Engineer: The target is a DUF5679 domain-containing protein from Anaerolineae.

Target sequence: MIKFPHSVIVKSSGLLPMLYTVHELAKEIDAVERTLRDWLSNGAPHTKDATGRIWIHGREFADWVNRVKKPGNKQKTLKENEAYCMHCKSSVEMLATSTQHIRGKLTLTRGTCSQCGRTIHRGGRTPTNPVPSQQGVPNYSHE

Starting minibinder: DDYERFFYRAWDAIIEFIEDKNADSLRRVWKTATEAERNLIRYMAWELTGMDDDEFDAVIEKA

Analyst: Every structure and outcome here is a computed prediction, with no binding measurements behind it.

Engineer: Does the binder change Glu19→Trp/Glu47→Asp favour or disfavour binding?

Analyst: It is predicted to do neither, so the starting design remains the current lead. Trp19 gives up the salt bridge to target Arg103, while the shorter Asp47 still pairs with target Arg122. The Arg103 bridge may therefore be dispensable.

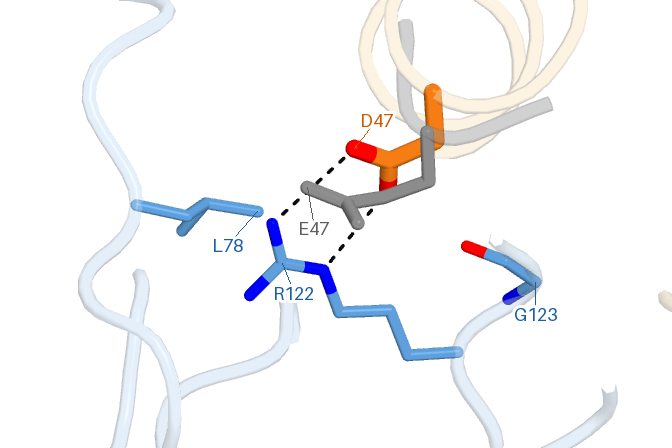
Glu47→Asp near target Leu78, Arg122 and Gly123, with the old side chain gray, the new one orange and target residues blue. These views use one predicted model apiece and draw its polar contacts as dashes; the description keeps to bonds found in a majority of the models.

Engineer: Is Tyr8→Phe/Asp53→Asn beneficial, detrimental or neutral?

Analyst: Beneficial in the prediction, and both changes carry forward. Without its hydroxyl, residue 8 still lies against target Leu108 and also meets His121. Asp53 only grazes target Lys74, whereas Asn53 rests against Asn73 and Lys74, with a backbone-to-backbone hydrogen bond to Asn73. Better packing at either site could explain the gain.

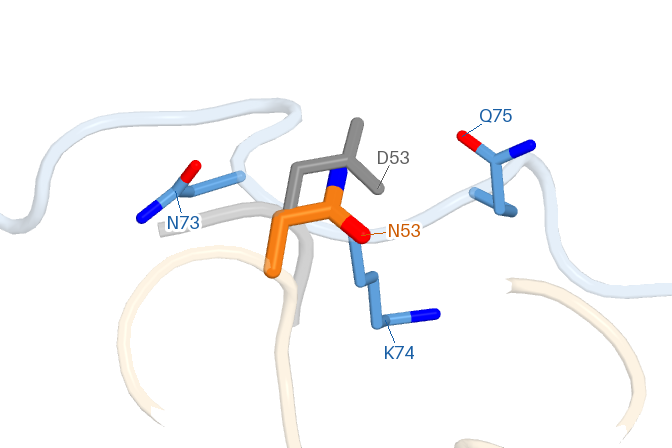
Asp53→Asn beside target Asn73, Lys74 and Gln75.

Engineer: Does Tyr3→Arg/Phe7→Leu/Glu37→Asn do anything to binding?

Analyst: Yes, it greatly weakens predicted binding, leaving no reliable placement. In the current lead, Phe7 covers target Leu108, His121 and Arg122, while Tyr3 and Glu37 touch target Met86. Removing two aromatic rings may strip away too much packing, but no single change can be blamed.

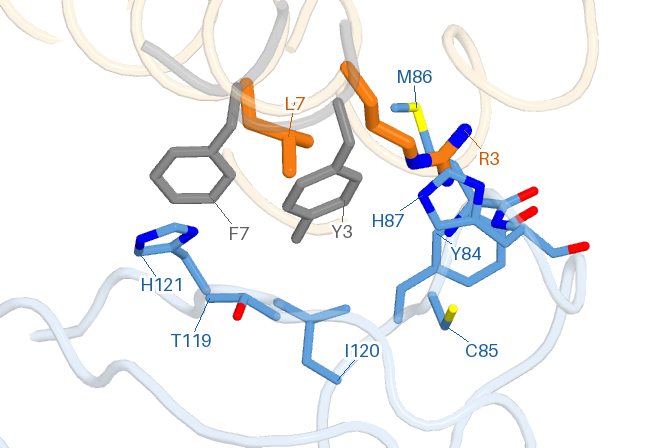
Tyr3→Arg/Phe7→Leu overlaid on the earlier pose, near target Met86, Ile120 and His121.

Engineer: Does Leu40→Tyr/Tyr43→Thr raise, lower or preserve binding?

Analyst: It sharply lowers modelled binding. Tyr43 spans target Gln75, Leu78 and Tyr84, but the small threonine reaches only Leu78. Tyr40 keeps leucine's contacts with target Tyr84 and Met86 and hydrogen-bonds to the His121 backbone, while binder Tyr3 loses its own bond there. The missing ring at 43, the added bulk at 40, or both may be responsible.

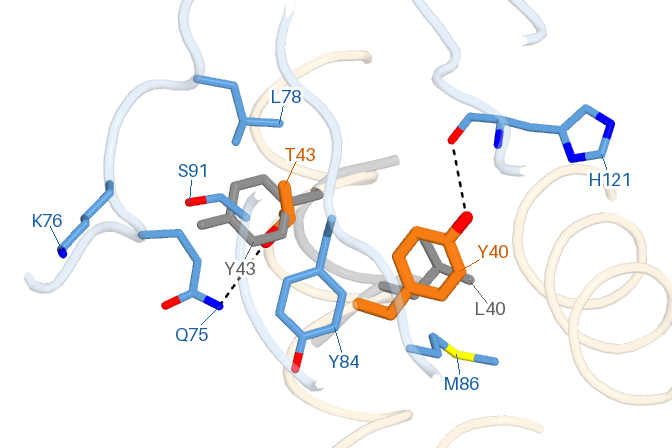
Leu40→Tyr/Tyr43→Thr among target Gln75, Leu78, Tyr84, Met86 and His121.

Engineer: Is binding favoured or disfavoured by Leu40→Asn/Thr49→Leu?

Analyst: Favoured, according to the prediction, and this variant becomes the current lead. Asn40, polar but close to leucine in size, keeps the contacts with target Tyr84 and Met86. Residue 49 has no lasting target contact before or after. With both gains and losses elsewhere, the contacts don't clearly explain the improvement.

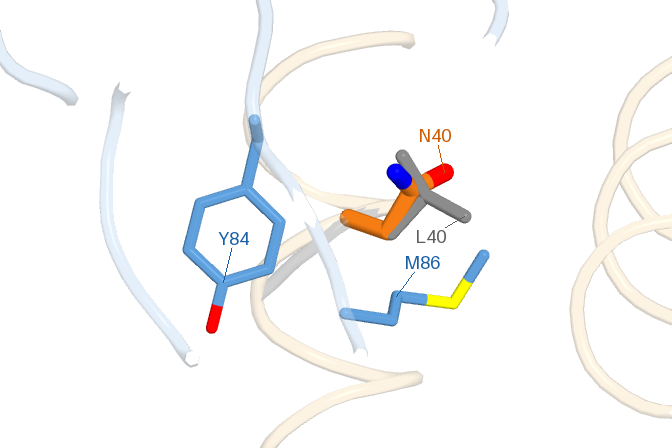
Leu40→Asn beside target Tyr84 and Met86, with the old binder overlaid on the new pose.

Engineer: Which label fits Ala36→Gln/Glu61→Asp: beneficial, detrimental or neutral?

Analyst: Neutral, as computed, so neither is kept. Gln36 retains alanine's contacts with target Met86 and Lys89 and adds a hydrogen bond to Tyr84, which may only repay the cost of taking the amide out of water. Residue 61 stays off the interface.

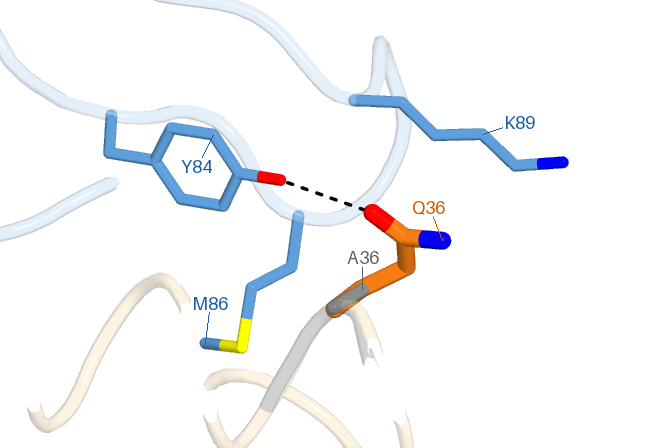
Ala36→Gln near target Tyr84, Met86 and Lys89, with the old binder overlaid on the new pose.

Engineer: Does Tyr3→Asp/Asp24→Arg affect binding at all?

Analyst: Not really, it's predicted to be neutral, and the current lead stands. Asp3 still touches target Met86 and trades tyrosine's packing against His87 for a hydrogen bond to that residue's backbone, so a ring seems unnecessary here. Neither side chain at 24 engages the target.

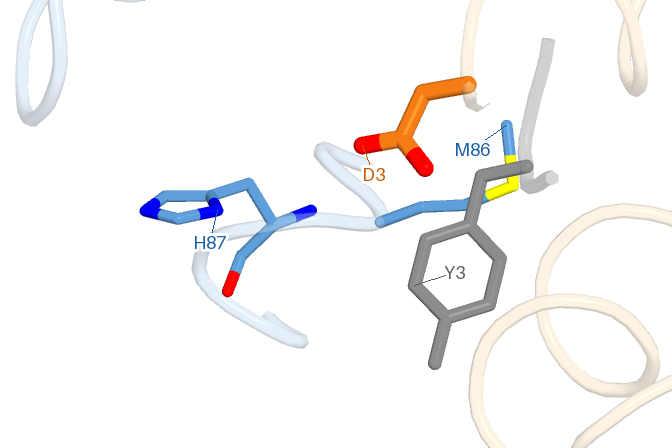
Tyr3→Asp beside target Met86 and His87.

Engineer: Is binding raised, lowered or preserved by Glu4→Lys/Phe8→Leu/Asn53→Pro?

Analyst: Greatly lowered in the prediction, with no dependable pose. Glu4 and Phe8 both meet target His121 in the current lead, so this variant reverses a charge and removes a ring at one patch. Proline also restricts the backbone where Asn53 bonds to target Asn73. Any of these could contribute.

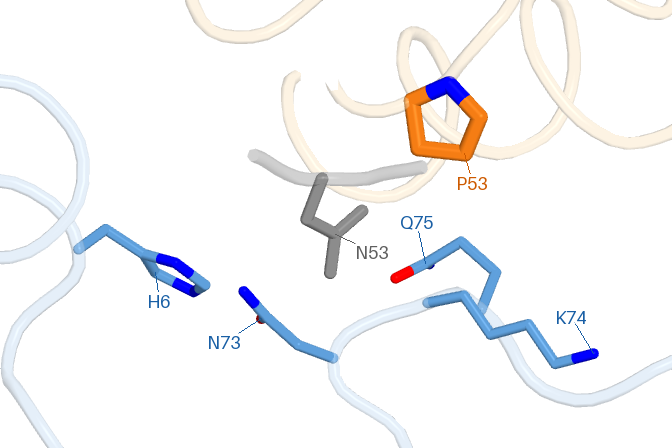
Asn53→Pro overlaid on the earlier pose, near target His6, Asn73, Lys74 and Gln75.

Engineer: Does Glu19→Asp/Arg42→Tyr/Glu47→Asp favour binding or work against it?

Analyst: It favours predicted binding, and all three join the current lead. The shorter acids keep their salt bridges, Asp19 to target Arg103 and Asp47 to target Arg122. Tyr42 only brushes target Gln75, where arginine packs, and binder Asn53 lets go of target Asn73. Shorter side chains may lose less freedom on pairing, but Asp47 also appears in a neutral variant, and the cause remains unclear.

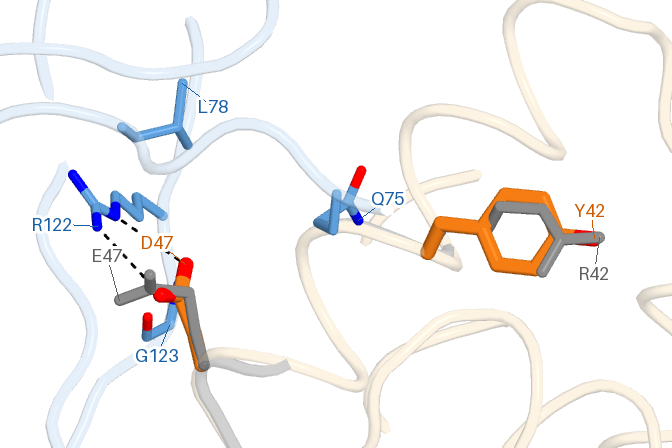
Arg42→Tyr/Glu47→Asp near target Gln75, Leu78 and Arg122, with the old binder overlaid on the new pose.

Engineer: How would you label Phe8→His/Glu37→Gln/Asp47→Ala?

Analyst: Strongly detrimental as modelled, and the binder's position becomes uncertain. Alanine cannot replace Asp47's salt bridge to target Arg122, and histidine is more polar than the Phe8 that lies against target Leu108. Gln37 removes a charge beside target Met86. The first two seem likelier causes, though neither is isolated.

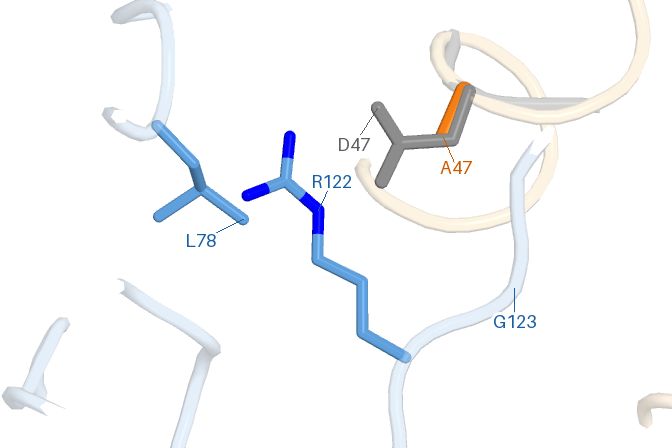
Asp47→Ala overlaid on the earlier pose, near target Leu78, Arg122 and Gly123.

Engineer: Does Asp12→Phe/Asn39→Asp/Asn40→Lys make any difference to binding?

Analyst: Not really, the computed result is neutral and nothing is kept. Asp39 preserves asparagine's hydrogen bond to target Tyr84, and residue 12 goes from marginal contact to nothing steady. Lys40 keeps the packing at its site and adds bonds to the target backbone at Tyr84 and His121. However, the pose shifts and binder Phe7 and Asn53 each lose contact with a partner, target Arg122 and Gln75 respectively, perhaps cancelling the gain.

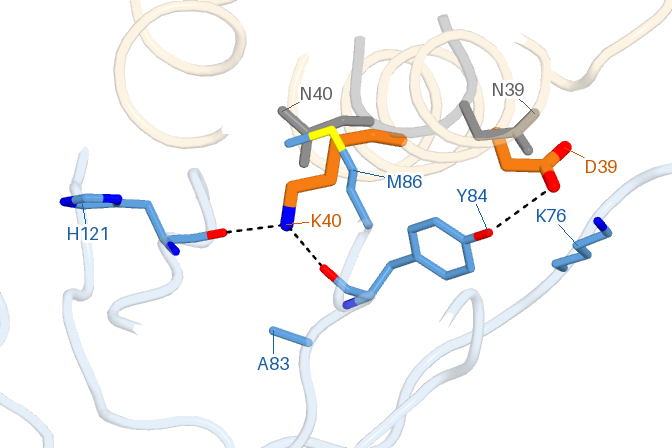
Asn39→Asp/Asn40→Lys among target Lys76, Tyr84, Met86 and His121.

Engineer: Does Phe7→Leu/Ala36→Met/Leu48→Arg raise binding, lower it or preserve it?

Analyst: It lowers expected binding severely, and no trustworthy pose emerges. Leu48 lies on target Gly123 and Gly124 and makes a backbone hydrogen bond to Arg125, so arginine there would bring positive charge near the target's arginines. Met36 adds bulk by target Met86. Both variants containing Leu7 fare badly, which suggests, without proving, that the Phe7 ring matters.

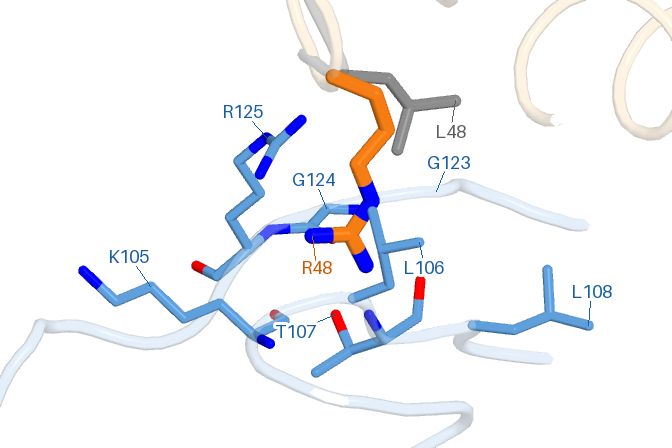
Leu48→Arg overlaid on the earlier pose, near target Leu106, Gly123, Gly124 and Arg125.

Engineer: Would Tyr3→Asp/Asp12→Asn/Glu37→Gln favour or disfavour binding?

Analyst: Neither, by prediction, so the current lead stays. Asp3 again bonds to the backbone of target His87, Asn12 makes no steady contact, and Gln37 touches target Met86 as glutamate does. Tolerance of Gln37 here points toward His8 or Ala47 as the source of the earlier loss.

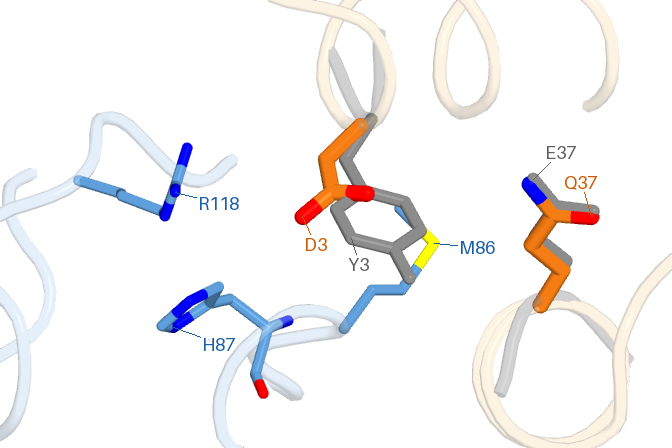
Tyr3→Asp/Glu37→Gln near target Met86, His87 and Arg118.

Engineer: Would you call Trp11→Phe/Trp46→Tyr beneficial, detrimental or neutral?

Analyst: Neutral in the model, so both tryptophans stay. Trp11 rests on target Ile102 and Leu108, whereas Phe11 only skims the surface, perhaps offset by binder Ile15 meeting target Leu106. Residue 46 moves from target His6 to Gln75 and Thr77. Smaller aromatics appear acceptable in this pairing.

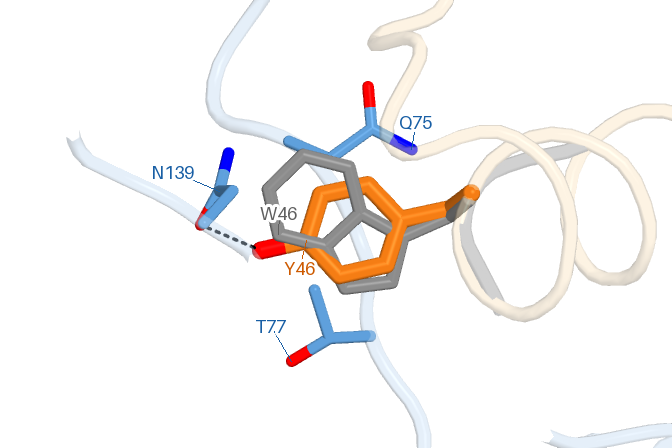
Trp46→Tyr near target Gln75, Thr77 and Asn139, with the old binder overlaid on the new pose.

Engineer: Does Phe8→Asn/Ile18→Ala/Asp52→Asn have any effect on binding?

Analyst: Yes, predicted binding is much weaker, and the pose shifts. Phe8 contacts target Leu108, His121, His142 and Glu143, and the small, polar Asn8 holds none of them. Ala18 loses only glancing contacts, while residue 52 goes from grazing target Lys3 to resting on Gln75. Loss of the ring is the likeliest explanation, though it isn't isolated.

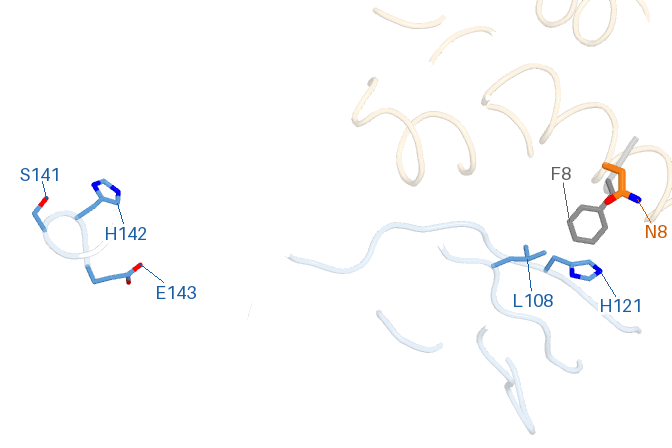
Phe8→Asn near target Leu108, His121, His142 and Glu143.

Engineer: Does Tyr3→Asp/Trp46→Tyr raise, lower or preserve binding?

Analyst: It preserves modelled binding, and the current lead is unchanged. Asp3 keeps target Met86 and bonds to the His87 backbone, while Tyr46 again exchanges target His6 for Gln75 and Thr77. Both positions seem able to make alternative contacts.

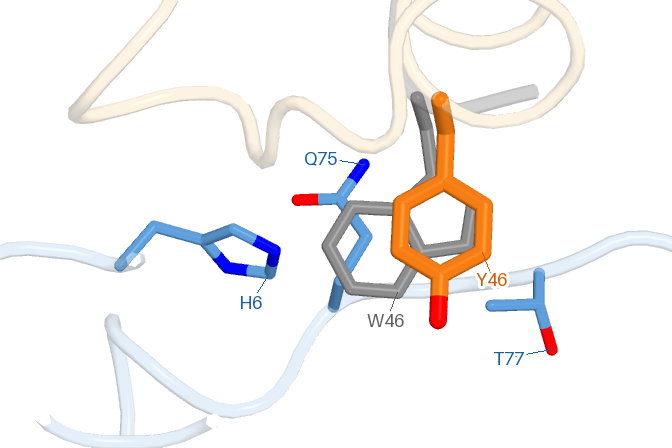
Trp46→Tyr beside target His6, Gln75 and Thr77.

Engineer: Which design comes out best overall?

Analyst: The one carrying Tyr8→Phe/Glu19→Asp/Leu40→Asn/Arg42→Tyr/Glu47→Asp/Thr49→Leu/Asp53→Asn. It is predicted to be far better than the start, with a confidently modelled interface.

Final sequence: DDYERFFFRAWDAIIEFIDDKNADSLRRVWKTATEAERNNIYYMAWDLLGMDNDEFDAVIEKA

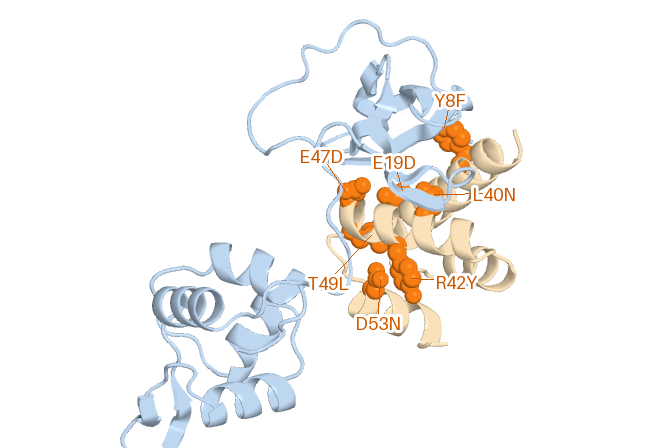
The final complex, with the target pale blue, the binder pale orange and side chains that differ from the start as orange spheres.

Engineer: What does this target want from a binder?

Analyst: The predictions favour nonpolar aromatic rings at binder positions 7 and 8, against target Leu108 and His121. On the binder's third helix, they favour Tyr43 across target Leu78 and Tyr84, an acid at 47 facing target Arg122, and Leu48 over target Gly123 and Gly124. Binder Asn39 hydrogen-bonds to target Tyr84 and Asn40 packs against target Tyr84 and Met86, with Asp39 and Lys40 tolerated together.

Binder positions 3, 11, 12, 19, 36, 37 and 46 accept at least some substitution, and extra hydrogen bonds don't reliably help. The predictions argue against leucine at 7, smaller or strongly polar residues at 8, and Tyr40 paired with Thr43. Ala47, Arg48 and Pro53 also look risky. Every variant combines changes, so these preferences for individual positions remain inferences.